Q: The target is a DUF1822 family protein from an unclassified Richelia, possibly just one domain of it, and the binder is a nanobody.

Target: MLETNSEQSQKTSFTIPLGTKAHELARKCSQAVCNTGKDRNKVERVYLNSLAVYAVDFYFKFLGFETELKESNSQDKLMLQFLIEADLPVKNIGRFECISVEENTDNCEISPEVSFDRIGYIIVELSASQREAVILGFTKTYKPSFNLNQLHSVDDLIDYLTDKEEEFAAKNIP

Starting nanobody: QVQLVESGGGLVQAEGSLRLSCLVSGDVSIFNNAGWYRQAPGKQREFVARIFVIGKITYADSVRGRFTISKDNSKKTLYLQMGSLQPEDTAVYYCRLSNGKTYWGQGTQVTVSS

This is the structural model for those sequences.
């Protein structure tokens, strides 16, 4: 239905390609959980979460922000055995949670295992083929369940990132 | 190595205009996240304006409607057109570039007399 919107550039709608590197990352993360006796739903959830983290990481770097993907618990084999998180630290801004949803999803759930140190929760729509991702928006507060029509826009997300980075820059001169 | 050099500052009367330029040199092909900050004597550095590679522009409330940020990728130059200047706009203005790593210029003084 909806085509990739790359014309007029600079629009807030942005399709993120999920190629070989994204899926290699997701496979590595899901394999870390596969051998622990976790049910298949958790293995699949970790895979999808890794794709969501990859997509947000890609987008934030494209916007010029410095992400700290290697500091994410979602990329830590030991942490994945105990907690299923999809966090992404962003330098001088804060830590986000990335939540994947399927196309045509109306409601989203956020795991109660997610730590409360998040400054936001970013919703990432994965295409049925899992070859593309679109950031739908975000919310600033934890809710175990909410309707996606209440999300702050991607444009608002950029403003939010800017505000947080400005708070840090105002206190820290080069 | 990336270097940012501001120019265009100076002394101007209230309600006047100035255009600041920031020339970026070094291994930089795209301005992912570029902007202007300012610091008045005795105050913390504050955000003025930012332009993203996607074309989105943000301004501090104090300058919205009076200042315009723009860029010229072919000249590797960031601009700040400042209009309706007031004494409270007096500050050292710094350009900033963030391409995953943050670079700052040395600043240019803008002084607005009443």
């Amino acid at each position: 239905m909806l085509e990739t919107n790359s014309e007029q550039s600079q629009k807030t709608s942005f399709t993120i390609p999920l190629g070989t590197k994204a899926h290699e990352l997701a496979r590595k993360c899901s394999q870390a959980v596969c051998n622990t006796g976790k049910d298949r739903n958790k293995v699949e959830r970790v895979y999808l979460n890794s794709l969501a983290v990859y997509a947000v990481d890609f987008y934030f770097k494209f916007l010029g922000f410095e992400t700290e993907l290697k500091e994410s618990n979602s990329q830590d084999k030991l942490m994945l055995q105990f907690l299923i998180e999809a966090d992404l630290p962003v330098k001088n801004i804060g830590r986000f949670e990335c939540i994947s949803v399927e196309e045509n999803t109306d409601n989203c759930e956020i795991s109660p295992e997610v730590s409360f140190d998040r400054i936001g929760y970013i919703i990432v729509e994965l295409s049925a083929s899992q070859r593309e991702a679109v950031i739908l928006g975000f919310t600033k507060t934890y809710k175990p369940s909410f309707n996606l029509n209440q999300l702050h826009s991607v444009d608002d997300l950029i403003d939010y990132l800017t505000d947080k980075e400005e708070e840090f820059a105002a206190k820290n001169i080069p | 190595q990336v270097q940012l050099v501001e120019s265009g500052g100076g002394l101007v009367q209230a309600e006047g205009s100035l255009r600041l330029s920031c020339l970026v040199s070094g291994d930089v092909s795209i301005f992912n996240n570029a902007g202007w900050y300012r610091q008045a004597p005795g105050k913390q550095r504050e955000f003025v304006a930012r332009i993203f590679v996607i074309g989105k522009i943000t301004y501090a409330d104090s300058v919205r409607g009076r200042f315009t940020i723009s860029k010229d990728n072919s000249k590797k130059t960031l601009y700040l057109q400042m209009g309706s200047l007031q004494p409270e706009d007096t500050a050292v203005y710094y350009c900033r570039l963030s391409n995953g790593k943050t670079y700052w210029g040395q600043g240019t003084q803008v002084t607005v007399s009443s």

How does this design sit?

A: All structures and outcomes here are computed predictions, not assay results. Numbering runs sequentially along each chain, with no antibody scheme.

In CDR2, the binder's F52, V53 and I54 cover a hydrophobic target patch made of F62, L63, F65 and I158. N32 and N33 in CDR1, and S98 and G100 in CDR3, hydrogen-bond to the target backbone from F62 to G64. The binder's R50 and R96 form salt bridges with target E165, and K56 with target D155 and D159. Framework Q44 and F47 rest on target A170 and E166.

Q: What does G100Y do?

A: It is predicted to be harmless, with no real gain, so the starting design remains the parent. The CDR3 glycine makes a backbone hydrogen bond with target G64, whereas tyrosine only grazes target E66.

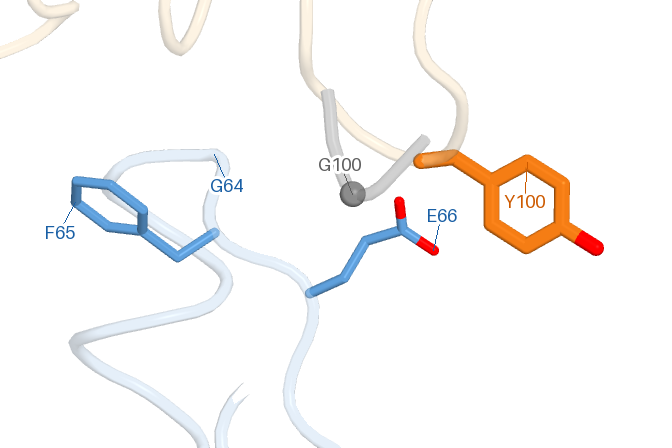
G100Y near target G64, F65 and E66, with the old side chain gray, the new one orange and target residues blue. Here and below, any dashes link polar atoms that lie close in one sampled model; the text goes by what most predictions agree on, which may be fewer bonds.

Q: And I54K?

A: The modelled interaction gets much weaker. Isoleucine lies against target F62 and L63, while the lysine mutant cannot be placed reliably. A charge is probably costly on this hydrophobic patch.

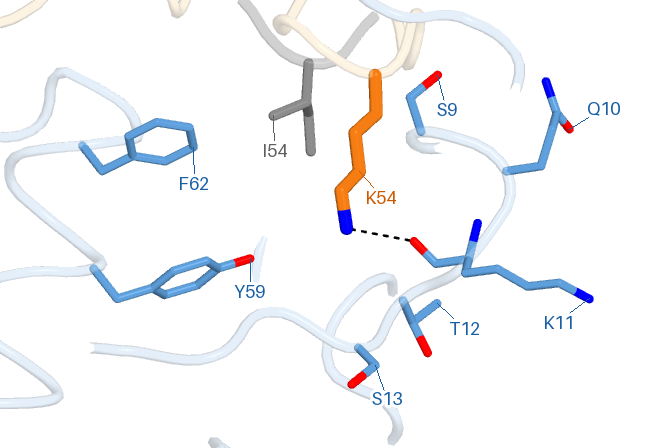
I54K with target S9 to S13, Y59 and F62.

Q: How about N33Y/R50V/V53A?

A: This mutant is predicted to be very harmful, and its position on the target is uncertain. In the parent, N33 bonds to the backbone of target L63, R50 engages target T162 and E165, and V53 touches target F62. All three change together, so none can be singled out.

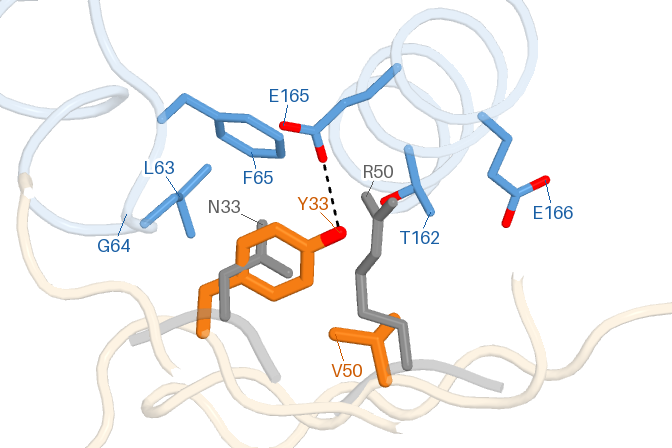
N33Y and R50V with target L63, G64, F65, T162, E165 and E166.

Q: What happens with V53I?

A: The modelled interaction gets stronger, and this mutant becomes the parent. Both side chains contact target F62. Isoleucine keeps valine's branched shape and adds a carbon, which may cover the aromatic ring better.

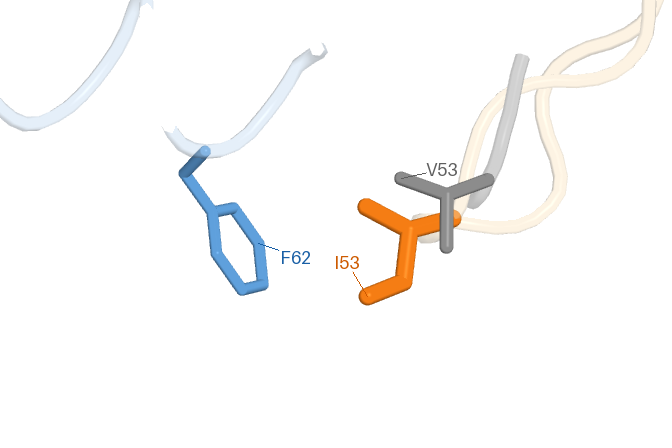
V53I beside target F62.

Q: What about N33S/K56G/T58A?

A: Together they are predicted to be very harmful, leaving no dependable pose. Glycine cannot make K56's salt bridges to target D155 and D159, or lean on target I158, which is a plausible cost. But N33's bond to target L63 and T58's faint contact with target D159 and T162 are also at stake.

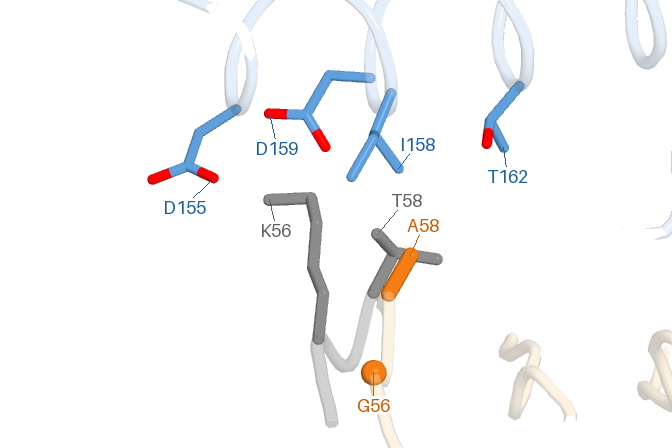
K56G and T58A with target D155, I158, D159 and T162.

Q: And N33E/F52Y/T58Y?

A: The modelled interaction becomes far weaker, with no trustworthy placement. The parent's F52 nestles among target L63, F65 and I158, where a hydroxyl may be unwelcome. Glutamate also lacks the amide N33 offers the target backbone, and tyrosine adds bulk at 58. Any of these could contribute.

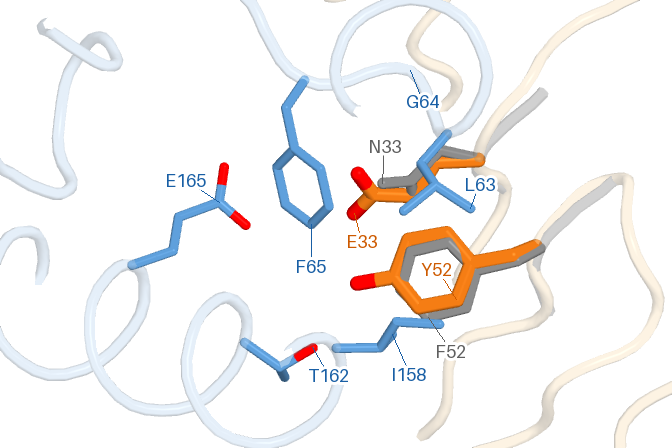
F52Y and N33E, laid onto the parent's pose, with target L63, G64, F65, I158, T162 and E165.

Q: How does I54L fare?

A: It is predicted to be harmful. Leucine keeps the contact with target F62 but trades L63 for F14, while the binder's N32 picks up contact with F62. Leucine and isoleucine are the same size, so the position of the branch seems to matter for reaching target L63.

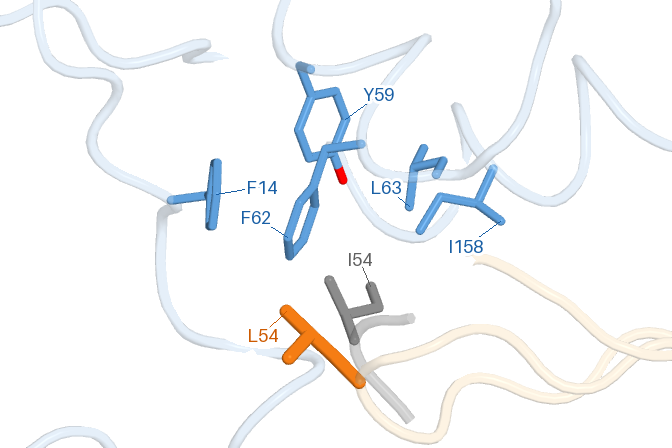
I54L with target F14, Y59, F62, L63 and I158.

Q: What comes of N32K/K56P/S98W?

A: A much weaker modelled interaction, and no clear pose. The parent's N32 and S98 bond to the backbone of target F62 and G64, and both become larger residues. Proline removes the charge K56 presents to target D155 and D159, and may distort CDR2. These effects cannot be separated.

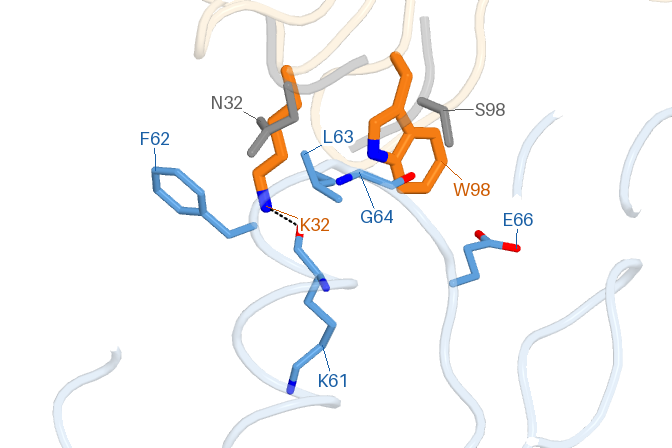
N32K and S98W with target K61 to G64 and E66.

Q: And R50W?

A: That substitution is predicted to be very harmful. In the parent, this CDR2 arginine hydrogen-bonds to target T162 and pairs with both E165 and E166. Tryptophan makes no consistent target contact. Elsewhere, the binder's N33 takes over N32's bond to target F62, and N33 and S98 settle against target L63 and G64. Those adjustments apparently cannot replace a positive charge between two glutamates.

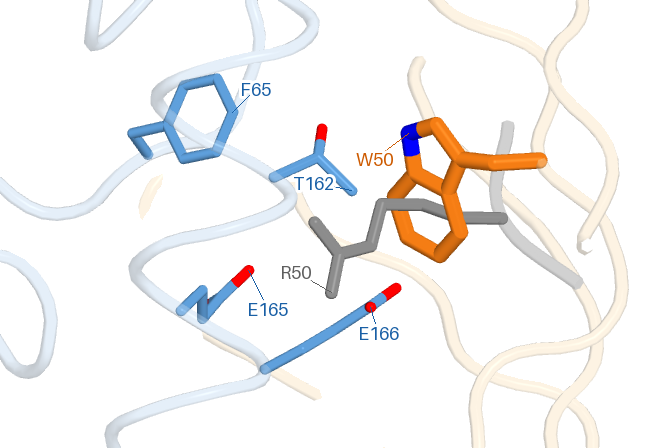
R50W with target F65, T162, E165 and E166.

Q: What about N32D/I54N/N99D?

A: The modelled interaction gets far weaker, and the binder shifts. N54 leaves target F62 and L63 to touch F14 and hydrogen-bond to D155. D32 rests on target F62 without the old backbone bond, and position 99 moves from grazing target G64 to grazing F62.

The binder's N33 and R96 find new backbone partners, but K56 loses its salt bridge to target D155 and Q44 its contact with target I173. A polar residue at 54 is a plausible cause, though the two new negative charges may also count.

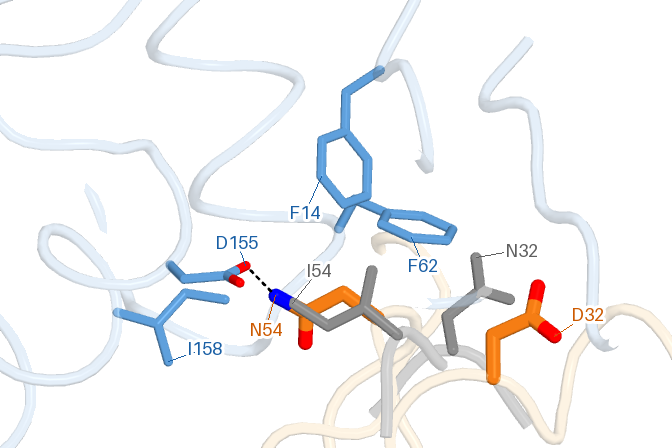
I54N and N32D, with the parent laid onto the new pose, near target F14, F62, D155 and I158.

Q: What does T58I do?

A: The modelled interaction gets much stronger, so the parent now carries V53I/T58I. Threonine at this CDR2 position only skims target D159 and T162, whereas isoleucine sits firmly against both. Replacing the hydroxyl with a larger nonpolar branch probably fills a gap along the target helix. Even charged and polar residues have carbon atoms to pack against.

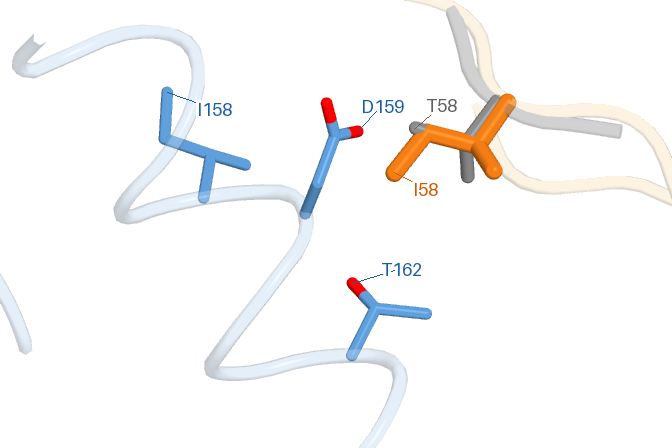
T58I with target I158, D159 and T162.

Q: And N32L/I57K/N99Q?

A: The combination is predicted to be helpful, and all three substitutions join the parent. Position 32 exchanges its hydrogen bond to target F62 for leucine packing against target G64. Position 57 stays clear of the target, and 99 still only brushes G64. The binder's R50 gains packing on target T162, while S98 loses its bond to target G64. Leucine makes the most visible change, but this mutant cannot assign it the credit.

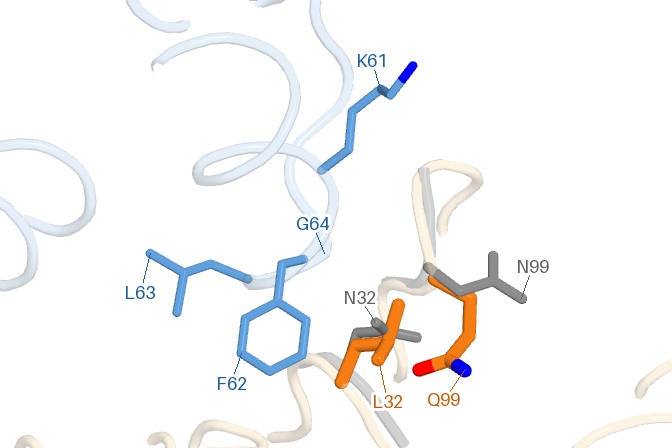
N32L and N99Q with target K61 to G64.

Q: What happens with L32V?

A: The modelled interaction gets weaker. The shorter valine touches target L63 instead of G64. The binder's S98 regains its bond to target G64, but G100 loses its own. Leucine's reach may suit this loop better, although that ranks it only against valine, not the original asparagine.

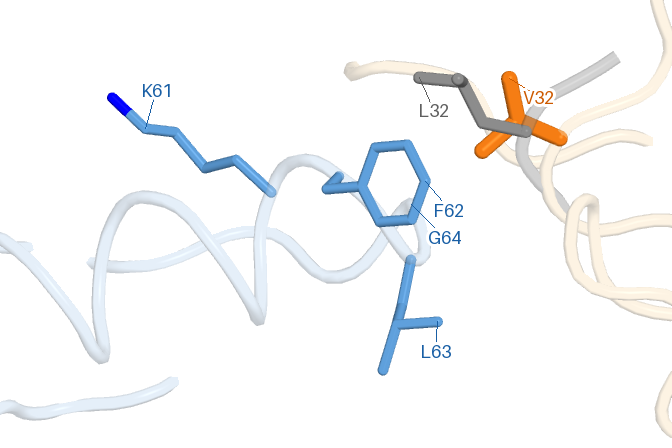
L32V with target K61 to G64.

Q: How about R50K/I54V/I58R?

A: It is predicted to be harmful. K50 keeps target T162 and E165 but loses E166, and V54 keeps target F62 but loses L63. R58 still lies on target D159 and T162, adding salt bridges to D159 and D163 and a bond to the D159 backbone, but it gives up the contact the parent makes with target I158. The new polar contacts do not bring a net gain, and no one substitution can be blamed.

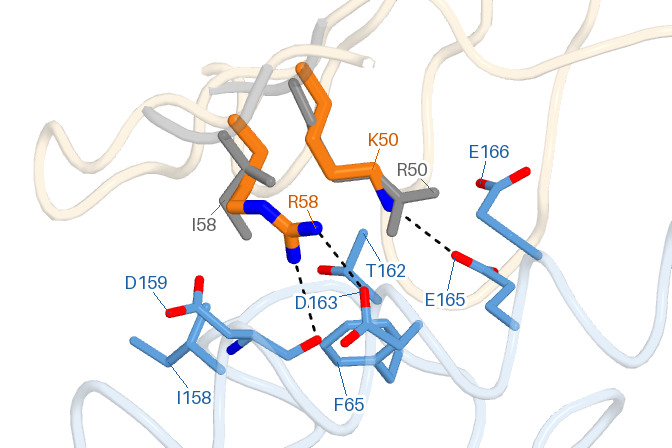
I58R and R50K with target F65, I158, D159, T162, D163, E165 and E166.

Q: And R50G?

A: The modelled interaction becomes much weaker, and the mutant has no reliable pose. Glycine has no side chain to rest on target T162 or pair with E165 and E166. Since bulky tryptophan also does badly here, arginine's charge and reach probably matter more than size alone.

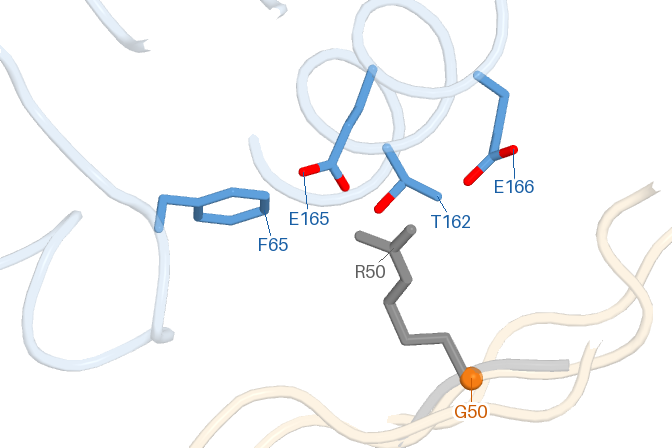
R50G, laid onto the parent's pose, with target F65, T162, E165 and E166.

Q: Which design comes out best overall?

A: The one carrying N32L/V53I/I57K/T58I/N99Q. Its modelled interaction is much stronger than the starting design's, and its interface is predicted with confidence.

Final nanobody: QVQLVESGGGLVQAEGSLRLSCLVSGDVSIFLNAGWYRQAPGKQREFVARIFIIGKKIYADSVRGRFTISKDNSKKTLYLQMGSLQPEDTAVYYCRLSQGKTYWGQGTQVTVSS

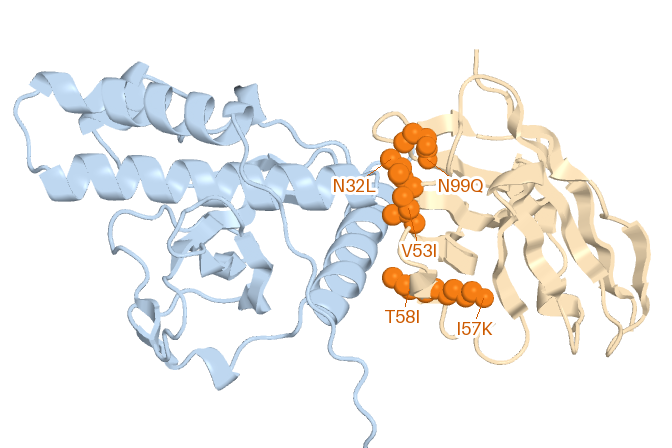
The final complex, with the target pale blue, the binder pale orange and side chains that differ from the start as orange spheres.

Q: So what does this target want from a binder?

A: The predictions favor a closely fitted hydrophobic CDR2 with positive charges beside it. F52 covers target L63, F65 and I158. Isoleucine is preferred at 53 against target F62, at 54 against F62 and L63, and at 58 against I158, D159 and T162, where it gives the largest predicted gain.

Arginine at 50 pairs with target E165 and E166. K56 meets target D155 and D159, and R96 meets E165, though neither is tested alone. Along the target's F62 to G64 stretch, leucine does better than valine at 32, while N33 and G100 supply hydrogen bonds to the backbone. Framework Y37 and F47 meet target E166, and Q44 rests on I173.

The predictions argue most clearly against replacing R50 or putting a charge at 54, where even leucine costs something. Every mutant that changes N33 or K56 also fares very badly, but always alongside other substitutions, so those two are warnings only.